Designing a nanobody against an SseB domain protein

How does a nanobody cover a surface where nonpolar leucines, isoleucines and prolines lie beside charged side chains and exposed backbone? Burying the nonpolar groups is favorable, but polar groups that lose water need new partners. Our target is an SseB protein N-terminal domain-containing protein from Microbacteriaceae. All structures and binding outcomes here are computer predictions, not measurements.

The target sequence: MARPAPAFPKTYANRPLRTALEAFAAHPDESTLEAMLDAMTRGGLVIDLTGTTDAGDPQARTILSTDGRQILPLFTSVTELRAAVPPAARKAVRATILPAPIALRLVEGGDIVAVQFDAGSIAQIVTRPFVDRALARLSPDGE

The starting nanobody: EVQLVESGGGLVQAGGSLRLSCVASGIGANTKGMAWYRQPPGNERDWVATIFGSLTYYADSVKGRFTVSRDNAKNTLYLQMNSLEPEDTATYYCWDLLSEIWGQGTLVTVSS

Predicted starting complex, target first:
Amino acid sequence: MARPAPAFPKTYANRPLRTALEAFAAHPDESTLEAMLDAMTRGGLVIDLTGTTDAGDPQARTILSTDGRQILPLFTSVTELRAAVPPAARKAVRATILPAPIALRLVEGGDIVAVQFDAGSIAQIVTRPFVDRALARLSPDGE
Amino acid sequence: EVQLVESGGGLVQAGGSLRLSCVASGIGANTKGMAWYRQPPGNERDWVATIFGSLTYYADSVKGRFTVSRDNAKNTLYLQMNSLEPEDTATYYCWDLLSEIWGQGTLVTVSS
């Protein structure tokens, strides 16, 4: 019995988001910000699960800023995740690709104040209020 | 070597309920990071729900009607589906996010 293909193959790249990140980095303004916020909730995002054990809860790896705040690294592709990891550590990398809204909501599971996209290249920080603003675009239910 | 086996699919009238099970086995199997997807006939696979540790997430189309739960002692993920609609007709798959293994699927048919 054939198994279905993965929802996001390992060669997956979120090219619309990558383009929006590059545009914002080159020319930060209202238009490029709105395009980035819109793009960050679509497609898939790569999560670094390095350090997660088979017996334990899945844990998205976070990084600490110099002032001790937690930042969630997210990636537009596995290639970008690998670029953010020293070569000696690449064999230990464990990753998965989740739908972008689910990946972003991982900030809700801890004391996380920002996400950082593509830390090995663009390294774009998006603070929690803007992550929340992007997610709010997906839930127009007015109950 | 994780293996996932879904069960509980079948034919049900609109408004009815079904509970799907996904039994995870093999070295490294657990139910703490898993998802349900569905593939309607002739369509692409759609995300339904995800469990990530203590957190659960649902697609807007199923919120309030579907509930994921798990029994870690049995390595089983459940999808309780209530108020079923014909649009819920699909093959339902569980997916393990750590091993990235899919189950074989279980067919749910909702008739009007």

Numbering runs sequentially along each chain and follows no antibody scheme. Each variant is compared with the parent sequence, the best design so far.

We begin with F52E in CDR2 and W95L in CDR3, which together are predicted to be harmful. In the parent sequence, binder F52 lies against target L49, P58, Q59, L98 and L106, while binder W95 only grazes a target strand. The variant cannot be placed reliably. A charge in that largely nonpolar patch is a plausible cause, though neither substitution is tested alone.

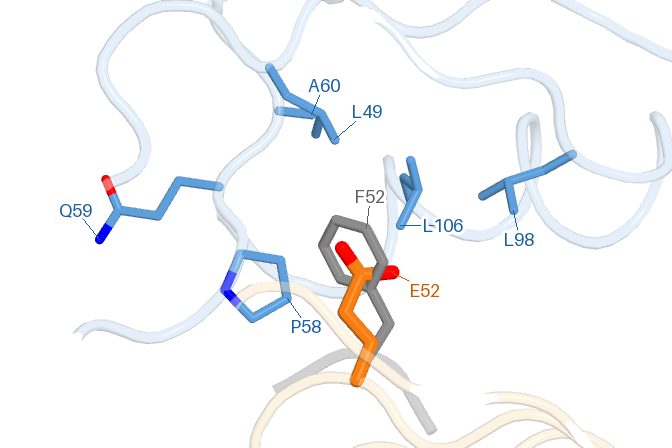
F52E is overlaid on the parent pose near target L49, P58, L98 and L106, with the old side chain gray, the new one orange and target residues blue. Each close-up shows one of several predicted models, with close polar atoms joined by dashes; the description keeps to bonds found in a majority of the models.

L98D with E100T, both in CDR3, is expected to hurt. Binder L98 originally rests on target T52 and R94, and binder E100 forms a salt bridge with target K10. Again the pose is uncertain, so we can only infer that these contacts are missed. The parent sequence stands.

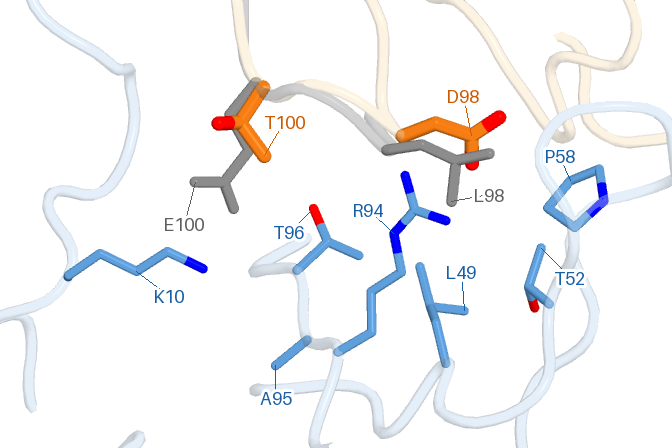
L98D and E100T are overlaid on the parent pose near target K10, T52 and R94.

With T50Y and Y57I in CDR2, predicted affinity increases greatly. The threonine reaches only target I102, whereas the new tyrosine also covers target L98 and P99. Binder I57 keeps the contacts with target I102 and R105. Elsewhere, binder L55 gains target L106, and binder N30 loses a hydrogen bond to the backbone of target D54. Broader nonpolar burial probably explains the gain, and both substitutions enter the parent sequence.

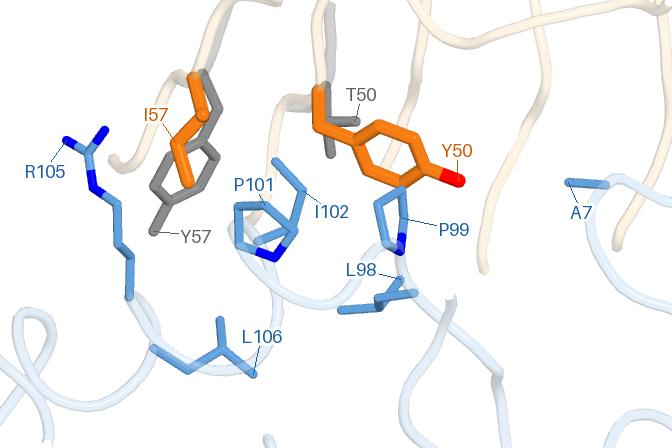
T50Y and Y57I are shown with target L98, P99, I102 and R105.

K32D in CDR1 is predicted to be deleterious. The lysine forms a salt bridge with target D57. Aspartate still touches that residue but sets one negative charge beside another, presumably turning attraction into repulsion.

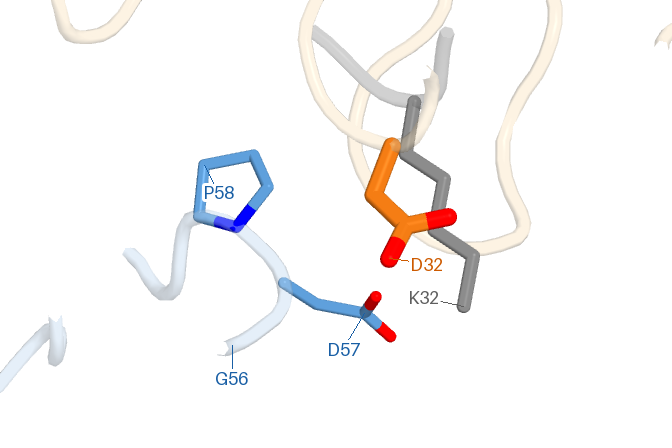
K32D is shown with target G56, D57 and P58.

Combining K32E with S99R in CDR3 decreases predicted affinity. Binder R99 adds a hydrogen bond to the backbone of target D54, where serine has no lasting contact. However, binder E32 also places a like charge beside target D57, which appears to outweigh the new bond. We keep the lysine.

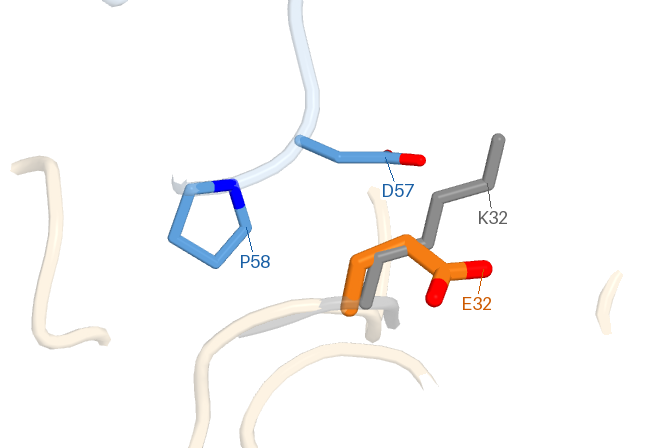
K32E is shown with target D57 and P58.

G28W, Y58A and S99R together are predicted to be beneficial. In CDR1, tryptophan lies against target D54 and A55, where glycine hardly reaches. Binder R99 again bonds to the backbone of target D54, while binder position 58 in CDR2 has no stable contact before or after. The pose shifts: binder K32 gains target P58, and framework Y37 gains target P6 and a hydrogen bond to the backbone of target A7, while some packing on target I102 and R105 is lost. No single substitution can take the credit, and all three are carried forward.

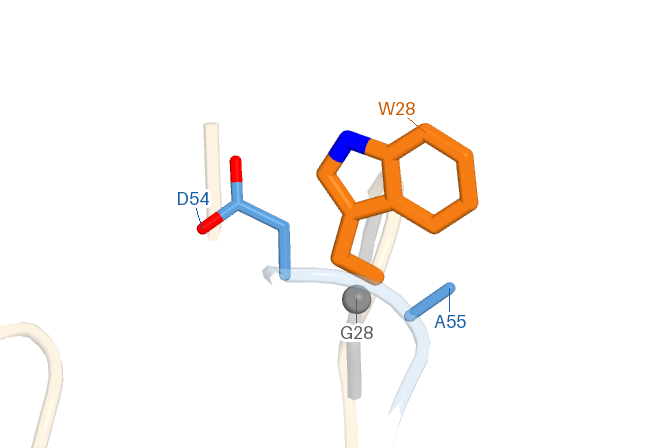
G28W is shown with target D54 and A55.

G33A in CDR1 is expected to help. Glycine and alanine both merely brush target P58, so the contacts do not explain the result. Alanine allows fewer backbone conformations and may steady the loop. It joins the parent sequence.

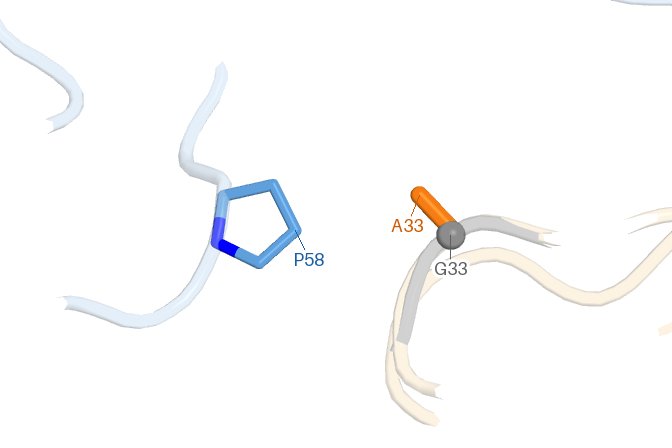
G33A is shown with target P58.

L55I, L97V and L98A are together predicted to be very harmful. In the parent sequence, binder L55 in CDR2 covers target I102, R105 and L106. In CDR3, binder L98 meets target P58, and binder L97 makes only glancing contact. The variant has no dependable pose. Reshaping one leucine and shortening two may remove too much packing, and the set is dropped.

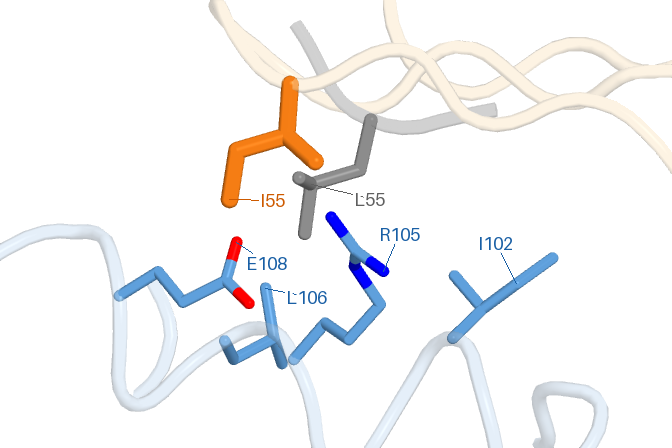
L55I is shown with target I102, R105, L106 and E108.

With F52V alone, predicted affinity decreases sharply. Phenylalanine spans target L49, P58, L98 and L106, but valine reaches only target L98 and I102. Despite some new contacts elsewhere, the small branched side chain seems to leave this patch underfilled.

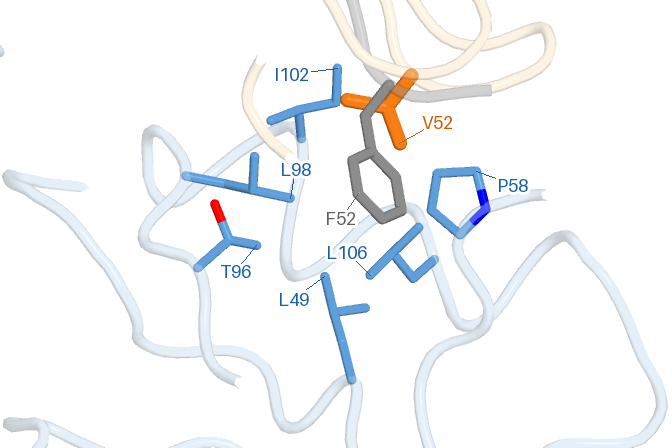
F52V is shown with target L49, P58, L98, I102 and L106.

F52W with E100Y is predicted to be deleterious. Tryptophan keeps the partners of phenylalanine and adds target T96, to which the backbone of binder L97 now hydrogen bonds. Tyrosine leans on target K10 but cannot form the salt bridge. Added contact is therefore no guarantee of improvement: the lost charge pair, the bulkier ring or both could be responsible.

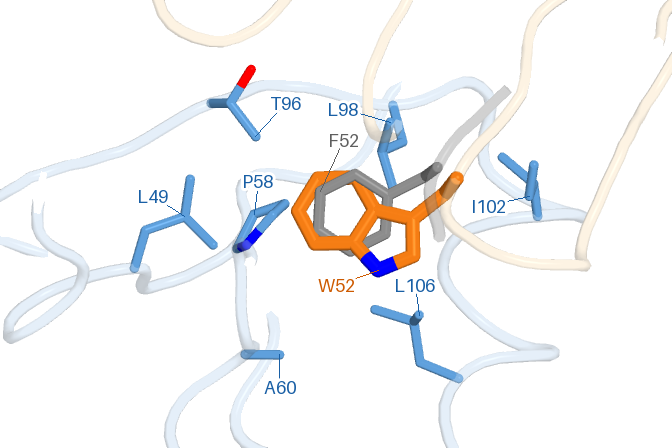
F52W is shown with target L49, P58, T96, L98 and L106.

The combination of W28T, L55R and R99T is expected to hurt. Binder T28 keeps target D54 but gives up A55, and binder position 99 remains marginal. Binder R55 retains the leucine's partners and bonds to the backbone of target R105, while binder T56 loses its own backbone bond to that residue. Other contacts rearrange too, so reduced coverage by CDR1 is only one possible cause. The parent sequence is unchanged.

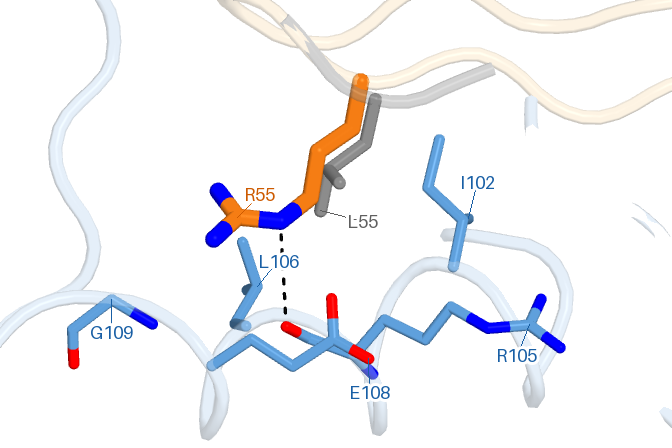
L55R is shown with target I102, R105, L106 and E108.

E100T on its own is predicted to be harmful. The salt bridge to target K10 disappears, threonine finds no steady partner, and binder L98 comes off target P58. This isolated substitution is good evidence that the charge pair contributes.

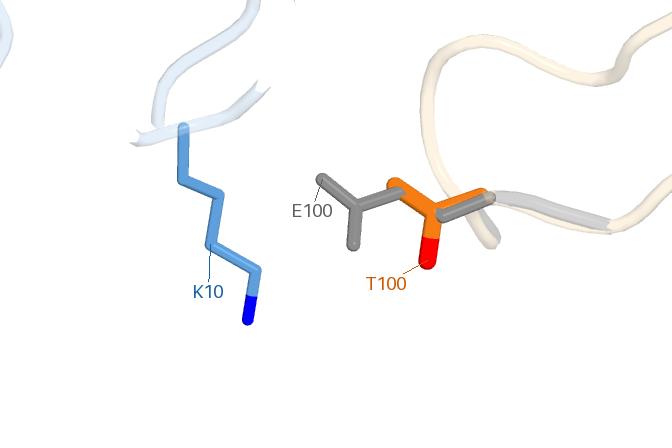
E100T is shown with target K10.

F52L is predicted to be strongly deleterious. Leucine only skims target L98, I102 and L106, no longer reaching target L49 or P58, and binder Y37 loses its contact with target P6 and its hydrogen bond to A7. Hydrophobicity alone appears insufficient here without the size and flat shape of the ring.

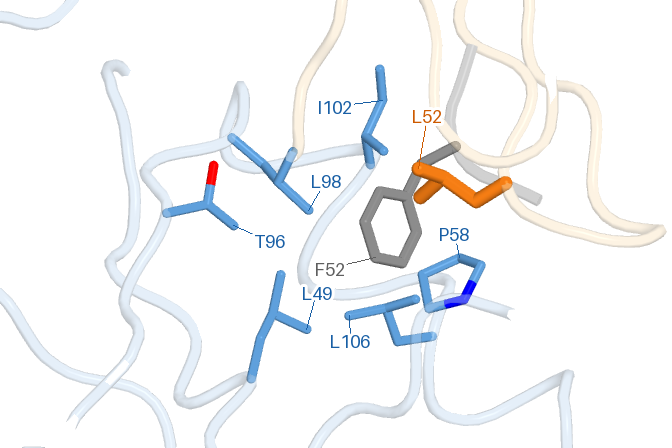
F52L is shown with target L49, P58, L98, I102 and L106.

With N30L, L55K and E100S, predicted affinity decreases greatly. Binder L30 loses the asparagine's faint contact with target D54. New salt bridges join binder K55 to target E108 and binder R99 to target D54. Yet the bridge to target K10 is gone, binder W28 leaves target D54 and A55, and binder L98 leaves target P58. The new charge pairs apparently cannot repay these losses.

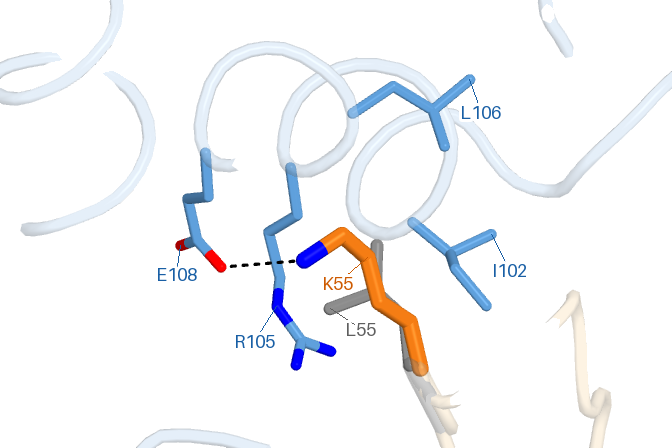
L55K is shown with target I102, R105, L106 and E108.

F52Y is expected to hurt severely. It adds just a hydroxyl to the ring that sits among target L49, P58, L98 and L106, yet no reliable pose emerges. A reasonable inference is that the patch lacks room or a hydrogen-bonding partner for that group.

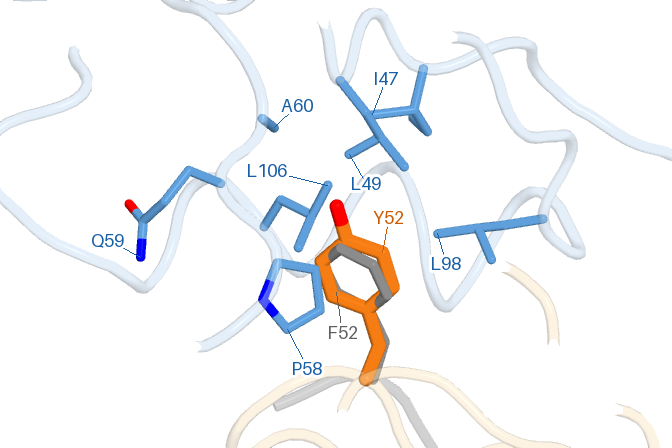
F52Y is shown with target I47, L49, P58, L98 and L106.

K32R, Y50I and E100H are jointly predicted to be very harmful. Arginine preserves the salt bridge with target D57 but loses target P58. Isoleucine trades target L98 for I102, and histidine exchanges the bridge to target K10 for packing on target T96 and a hydrogen bond to the backbone of target A95. Binder Y37 also loses its bond to target A7. The cost may be shared among these changes, and none is kept.

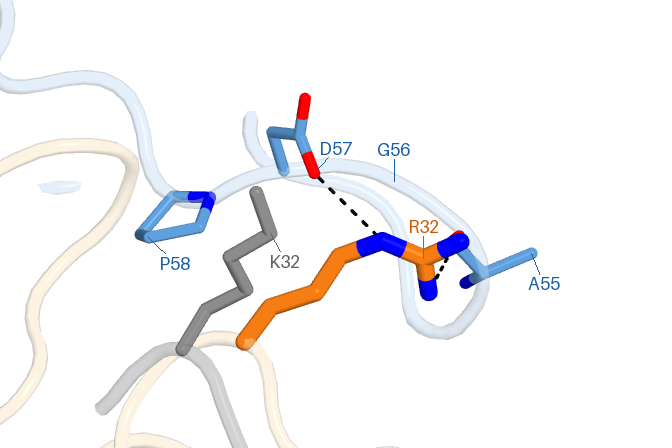
K32R is shown with target A55, G56, D57 and P58.

The best design overall carries G28W, G33A, T50Y, Y57I, Y58A and S99R. Its interface is modelled with confidence, and its predicted binding is far better than that of the starting nanobody.

Its sequence: EVQLVESGGGLVQAGGSLRLSCVASGIWANTKAMAWYRQPPGNERDWVAYIFGSLTIAADSVKGRFTVSRDNAKNTLYLQMNSLEPEDTATYYCWDLLREIWGQGTLVTVSS

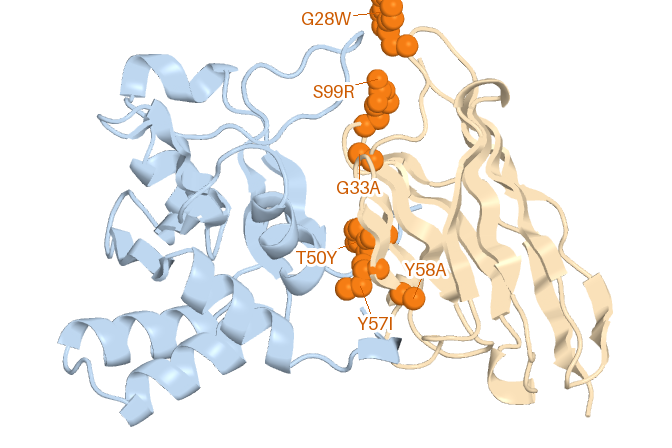
The final complex shows the target in pale blue and the binder in pale orange, with side chains that differ from the start as orange spheres.

What does this target want from a binder? The predictions favor a nonpolar CDR2 centered on phenylalanine at position 52, with binder Y50, L55 and I57 covering the target surface from L98 to L106. Around it they favor complementary charges, with binder K32 facing target D57 and binder E100 facing target K10. They also favor alanine at binder position 33 and tryptophan at 28, although the latter is tested only in combination. Framework Y37, R45 and W102 hold the target's proline-rich N-terminal stretch in the model, but are never varied. The predictions argue against smaller or more polar side chains at binder position 52, an acid at 32, removing the acid at 100, and giving up established packing for new polar contacts.